Shaping a minibinder against a DUF3168 domain-containing protein

The starting design is an 87-residue minibinder that lays its second strand, its fifth strand and nearby loops against strands and loops of the target, a DUF3168 domain-containing protein. All structures here are predicted, and every verdict on binding is computed from them rather than measured.

Target sequence: MKYMMIEVYEAIKNDTTIASLVDSDRIKFFEAPETLDTSKPFIIIDSTLGPSTSAYFAANKEMSKQFSYQINVESTNYLTTKKIAKAVQDVMRKMEFGQLTGGLDTYFAETKRYVDARRYRKNTKIHDTDY

Starting binder: GPRRREVIVTRTREIFLVFRGPPRPKYILLDPDGGEVVKVSAENLDGDSEVVVIARPNFLFVRLKNPTDKPTRVRITVEFDVVVVED

Folding the sequences together gives this model.
């Protein structure tokens, strides 16, 4: 039994470019916990913020197992945020995730951080029993 | 020329969130399927803290106004108007 979200986490954590920019204990699931020092770069991997599976099924008609993640990269530095987000994109592409259209690339004055948020989706065939 | 009749169809999407501890904001990317977002509403399912929503065409910024010690479920409802052509 494989757990795709753990595989995504491990791939991101083990990427040498990401590791040079984001400490591994700053890659979190679902939300940034209060104990996290948000003055340093961090990554949030969240499986709960995507379109519903039924919407995908209705649009495609193909029976498949779907894995969707929103991955947020945040830091106080624009170029650092972009470098990390690019490295995450490359990791996800190597894992055969497609990047969905749309996304967020902006500065929020409320948090004083740059945010790059993108969604990634991977479909497996219904006969794929690994997941 | 061909006769066309445009009908507006409203579609609804629900998003369920859980805020744990003092809440940090969540950024929710939207894909309205070529429609136009016409309404966003939010409901705190577990308490009275106001849900703050800032809506943009492609995302929502969401946080609780007053944090709580307990996990707090929130329902976000997004309504889209889609123009459909009838023959």
């Amino acid at each position: 039994m494989k757990y795709m979200m753990i595989e995504v986490y491990e791939a991101i954590k083990n990427d040498t470019t990401i590791a040079s920019l984001v400490d591994s204990d700053r890659i979190k699931f679902f939300e940034a916990p209060e104990t996290l020092d948000t003055s340093k770069p961090f990554i949030i991997i969240d499986s709960t913020l995507g379109p519903s599976t039924s919407a995908y099924f209705a649009a495609n008609k193909e029976m498949s197992k779907q894995f969707s993640y929103q991955i947020n990269v945040e830091s106080t530095n624009y170029l650092t945020t972009k470098k990390i987000a690019k490295a995450v994109q490359d990791v996800m592409r190597k894992m055969e995730f497609g990047q969905l259209t749309g996304g967020l690339d902006t500065y929020f004055a409320e948090t004083k951080r740059y945010v790059d948020a993108r969604r990634y989706r991977k479909n497996t065939k219904i006969h794929d029993t690994d997941y | 020329g061909p006769r066309r009749r445009e009908v507006i169809v409203t579609r609804t999407r629900e998003i369920f969130l859980v805020f744990r501890g003092p809440p940090r904001p969540k950024y929710i990317l939207l894909d309205p399927d070529g429609g136009e977002v016409v309404k966003v509403s939010a409901e705190n399912l577990d308490g009275d803290s106001e849900v703050v929503v800032i809506a943009r065409p492609n995302f929502l910024f969401v946080r609780l106004k007053n944090p709580t010690d307990k996990p707090t479920r929130v329902r976000i409802t997004v309504e889209f108007d889609v123009v459909v052509v009838e023959d």

Binder residues Y27 and F59 rest on the target's hydrophobic L104 and F108, while binder L29 lies against target Q70, G103 and A117 through R119. The binder loop from R20 to R24 runs along the target loop from E31 to E34. Binder K26 and R63 form salt bridges with target E31 and E110, respectively. Replacements are always in the binder, and each trial builds on the current lead, initially this design.

The first trial, Y27→F + F61→Y + N66→R, leaves predicted binding about level, so the starting design stays. Y27 and F61 both touch target F108 beforehand, while N66 has no stable contact. The variant cannot be placed reliably, so its contacts offer no explanation.

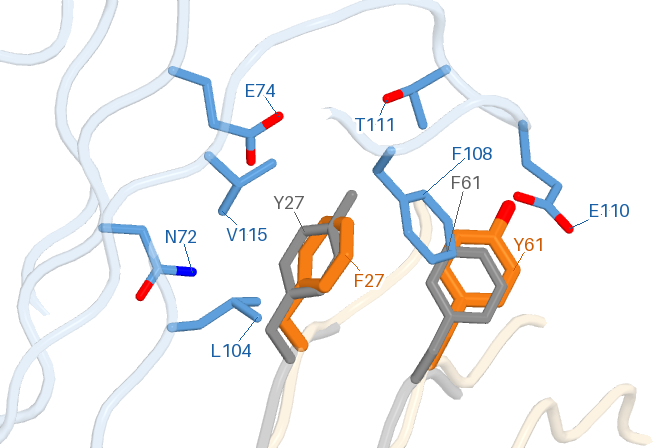
Y27→F and F61→Y near target L104, F108 and E110, with old side chains gray, new ones orange and target residues blue. Here and below, any dashes link polar atoms that lie close in one sampled model; the description keeps to bonds found in a majority of the models.

L29→D underperforms in silico and is dropped. Leucine fills the site around target G103 and A117, and the variant has no dependable pose. A short, charged side chain probably pays too much to shed its water here, even with target arginines nearby.

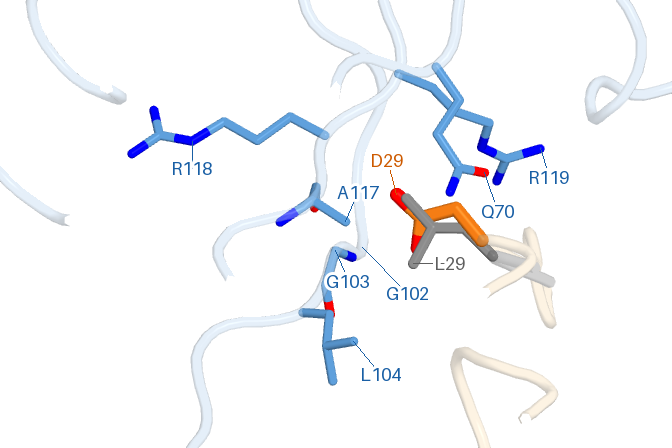
L29→D, overlaid on the earlier pose, by target Q70, G103 and A117.

R13→L makes little difference to the calculation and is not kept. R13, on the first strand, has no consistent target contact at this stage, and the variant's placement is too uncertain to interpret.

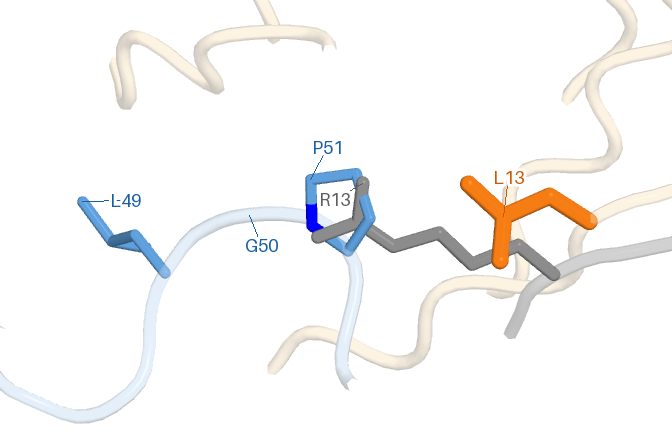
R13→L near target L49, G50 and P51.

P23→S is predicted to boost binding greatly and becomes the current lead. This loop proline makes no lasting contact, whereas serine rests on target E31. Its neighbors P22 and R24 gain backbone-to-backbone hydrogen bonds with target E34 and A32, and R20 reaches target F30. Removing proline's ring plausibly frees the loop to align with the target's backbone.

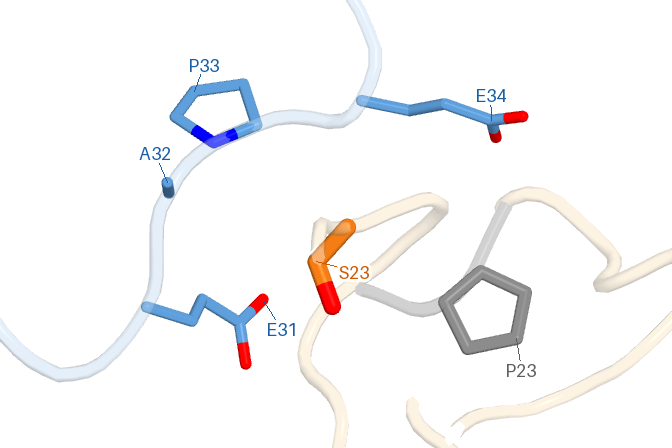
P23→S beside target E31 through E34.

S23→K is disfavored by the calculation, so serine remains. Lysine trades contact with target E31 for packing and a backbone hydrogen bond at E34, but the flanking backbone pairings disappear, as does R20's contact with target F30. Loop alignment seems to matter more here than a positive charge near the glutamates.

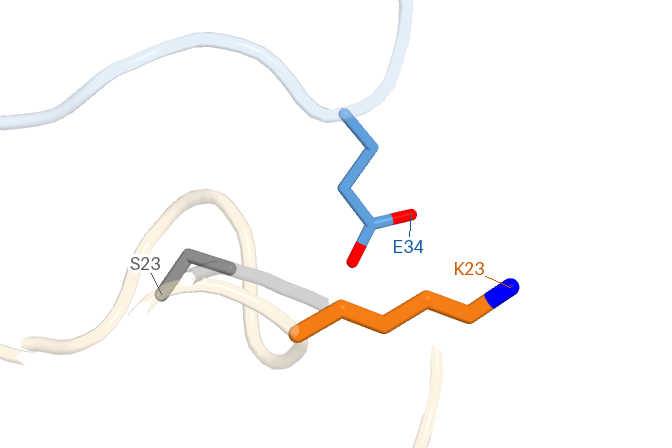
S23→K at target E34, with the old binder overlaid on the new pose.

R24→Q outperforms the current lead in silico and takes its place. Glutamine keeps the backbone pairing with target A32 and the packing on A32 and T38. It gives up packing on target E34 and a hydrogen bond to L36, but adds hydrogen bonds to the P33 backbone and to R113. A neutral amide likely makes a better neighbor for that arginine than another positive charge does.

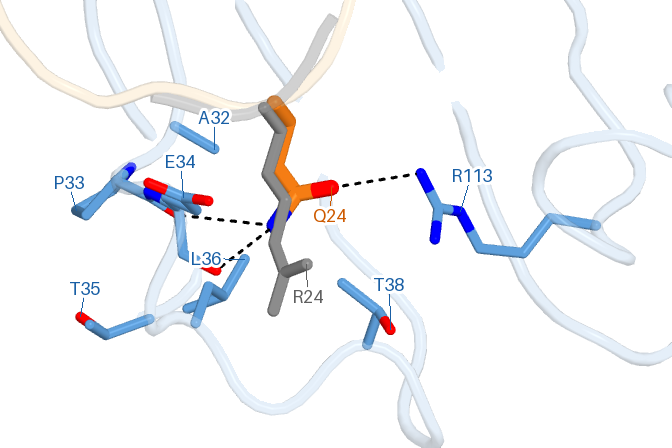
R24→Q among target A32, P33, E34, T38 and R113.

With I54→V, predicted binding is essentially unchanged, and isoleucine stays. On the fourth strand, isoleucine touches target F108 and E110, while the shorter valine reaches only F108. Nonpolar contact with that glutamate apparently contributes little.

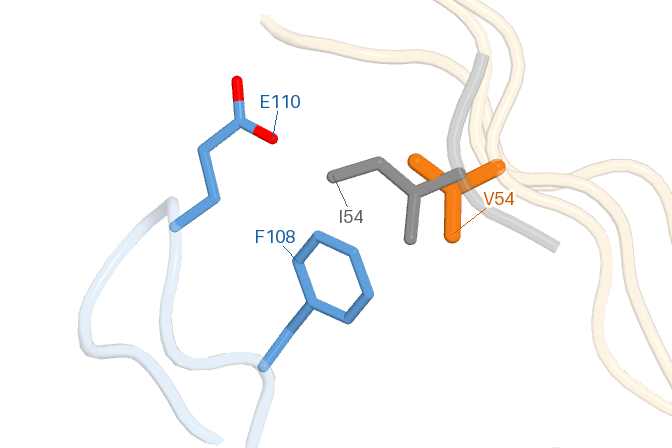
I54→V next to target F108 and E110.

The calculation is indifferent to I15→N, which is set aside. Neither side chain engages the target steadily from this first-strand position, consistent with the unchanged result.

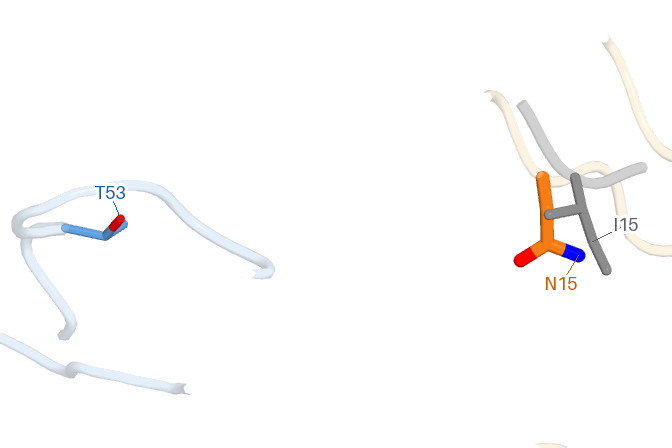
I15→N near target T53.

I54→R is favored by the calculation and is carried forward. Arginine exchanges isoleucine's packing on target F108 and E110 for a salt bridge with E110. Binder P25 and P32 also gain contact with target T111 and T101. Since valine changed little, the benefit probably comes from offering the glutamate an opposite charge.

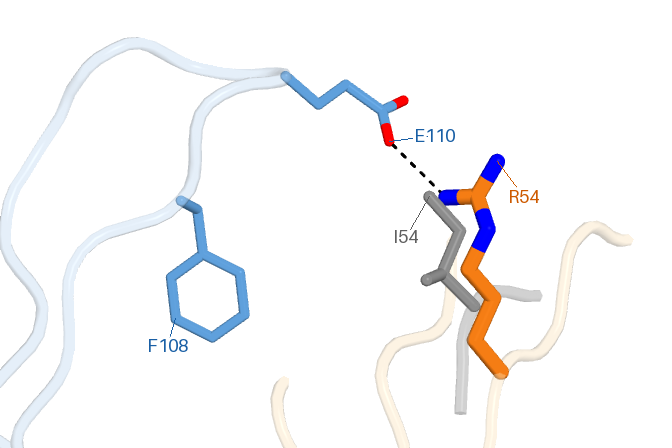
I54→R beside target F108 and E110.

F19→K + Q24→Y + L29→F is predicted to diminish binding sharply and is discarded. The binder adopts a different pose. Position 19 loses its faint touch on target E31, and Y24 only grazes target T111 and R113, without glutamine's hydrogen bonds to A32 and R113. F29 still occupies the leucine site and gains backbone bonds to target L49 and Q70, but loses L104 and R118. The disrupted loop is a plausible cause, though no single replacement can be blamed.

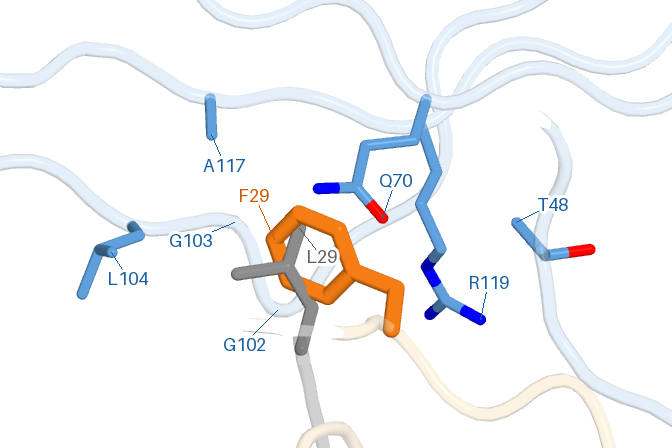
L29→F among target Q70, G103, A117 and R119.

P25→S underperforms by a wide margin in silico, so proline stays. Proline rests on target T111, whereas serine merely brushes target E31 and A32. Binder Q24 loses target T38 and R113, and new contacts from binder K26 and Y27 to target D46 and E74 do not compensate. Unlike the proline at 23, this one may hold the loop in a useful shape as it enters the second strand.

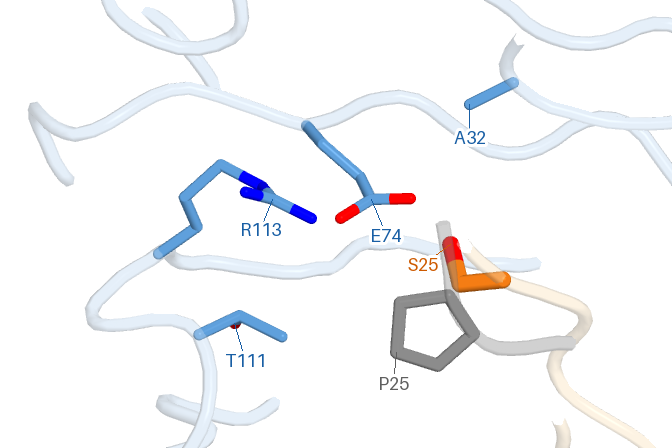
P25→S near target A32, E74, T111 and R113.

L29→V comes out about even in the calculation and is not adopted. Valine loses target L104 and R118 but keeps Q70, G103, A117 and R119, adding a backbone hydrogen bond to Q70. Set beside aspartate, this suggests that nonpolar character matters more here than exact size.

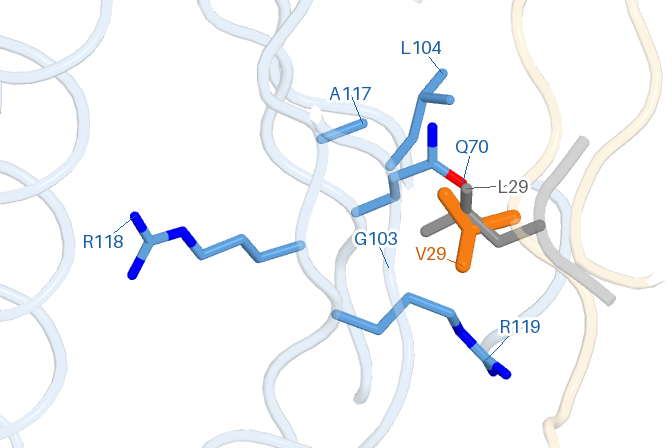
L29→V against target Q70, G103, A117 and R119.

The calculation favors L29→I + F61→R + E79→D, and all three enter the current lead. Isoleucine retains leucine's contacts and adds target G102. On the fifth strand, R61 still lies on target F108 but no longer touches E110, while position 79 stays off the interface. A snugger fit at 29 or positive charge near the target's acidic loop could help, but the replacements are not tested separately.

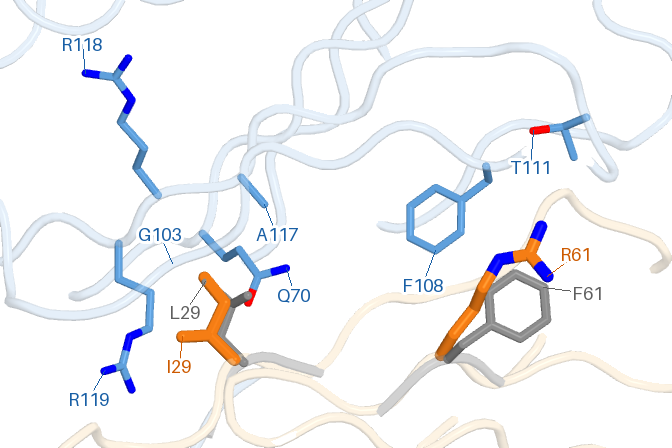
L29→I and F61→R near target Q70, G103, F108 and A117.

I29→L + R61→F + N66→R is strongly disfavored by the calculation and is dropped. L29 loses target G102, F61 regains target E110, and position 66 has no stable contact either way. Two of these replacements undo the previous trial, which fits a preference for I29, R61 or both. However, R66 arrives with them, and such modest contact changes do not explain so large a fall.

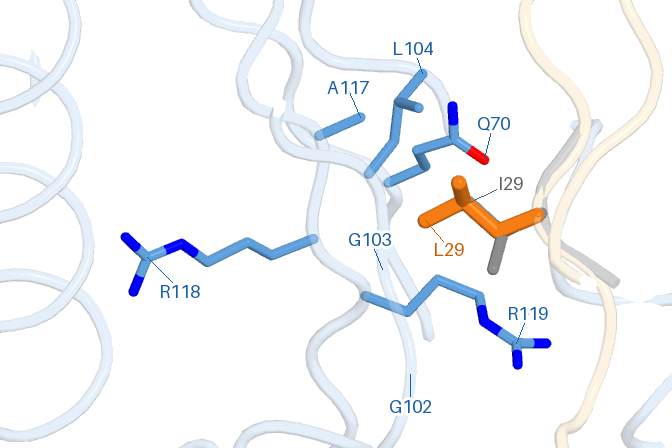
I29→L among target G102, G103, L104 and A117.

R54→K neither boosts nor diminishes predicted binding appreciably, and arginine is retained. Both form the salt bridge with target E110, suggesting that a long, positive side chain is what counts.

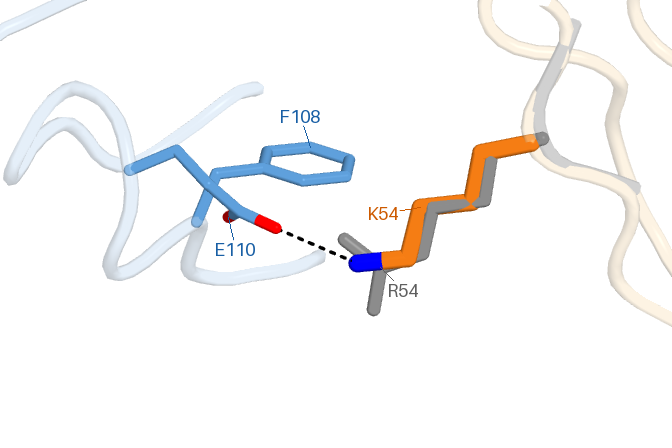
R54→K by target F108 and E110.

R13→M + G21→N + S23→L is predicted to diminish binding and is not kept. By now R13 hydrogen-bonds to the backbone of target G50 and rests on P51, and methionine keeps only the latter contact. N21 adds hydrogen bonds to the backbone of target A32 and P33, but L23 loses target E31. Binder R20 also loses its packing on target F30 and E31, and P22 its backbone pairing with E34. This resembles the S23→K result, although the three effects cannot be separated.

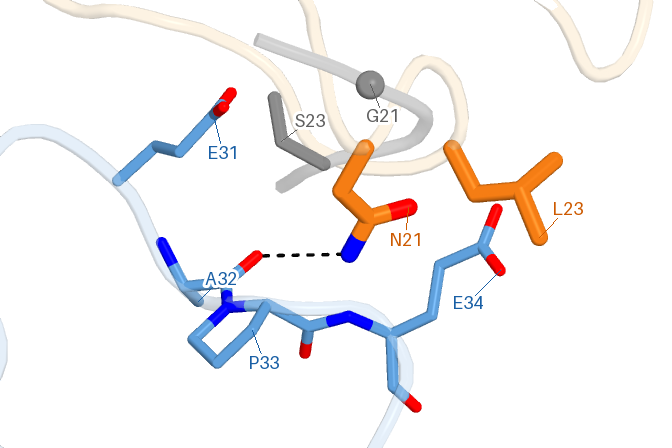
G21→N and S23→L along target E31 through E34.

The best design overall carries P23→S + R24→Q + L29→I + I54→R + F61→R + E79→D. It far outperforms the starting design in silico, and its interface is predicted with confidence.

Final binder: GPRRREVIVTRTREIFLVFRGPSQPKYIILDPDGGEVVKVSAENLDGDSEVVVRARPNFLRVRLKNPTDKPTRVRITVDFDVVVVED

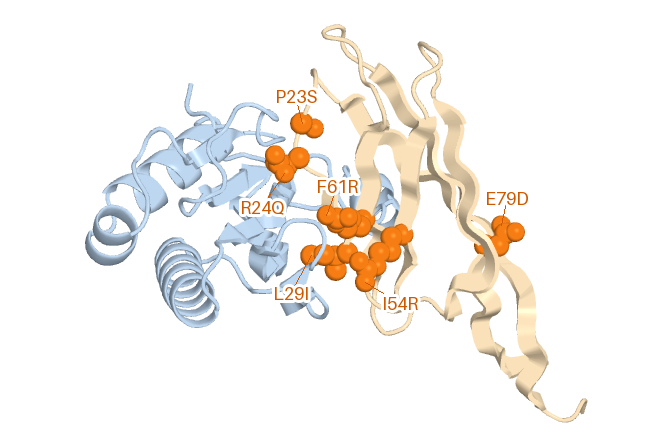
The whole final complex, with the target pale blue, the binder pale orange and side chains that differ from the start as orange spheres.

Against this target, the predictions favor a binder loop, positions 20 to 24, that follows target F30 through E34 and pairs with its backbone. That loop does best with small, polar serine at 23, neutral glutamine at 24 beside target R113, and proline at 25. In the middle of the interface, the best design keeps aromatic Y27 and F59 on target L104 and F108, with R61 also on F108. Position 29 favors a branched aliphatic side chain against target G103 and A117. Around these contacts, arginine or lysine at 54 suits target E110, while binder K26 and D31 pair with target E31 and R119.

The predictions argue against proline or lysine at 23, serine at 25 and aspartate at 29. Leucine at 23, tyrosine at 24 and phenylalanine at 29 are suspect only as parts of combinations. Above all, they favor preserving the loop's backbone pairing, since new contacts elsewhere do not make up for its loss in these trials.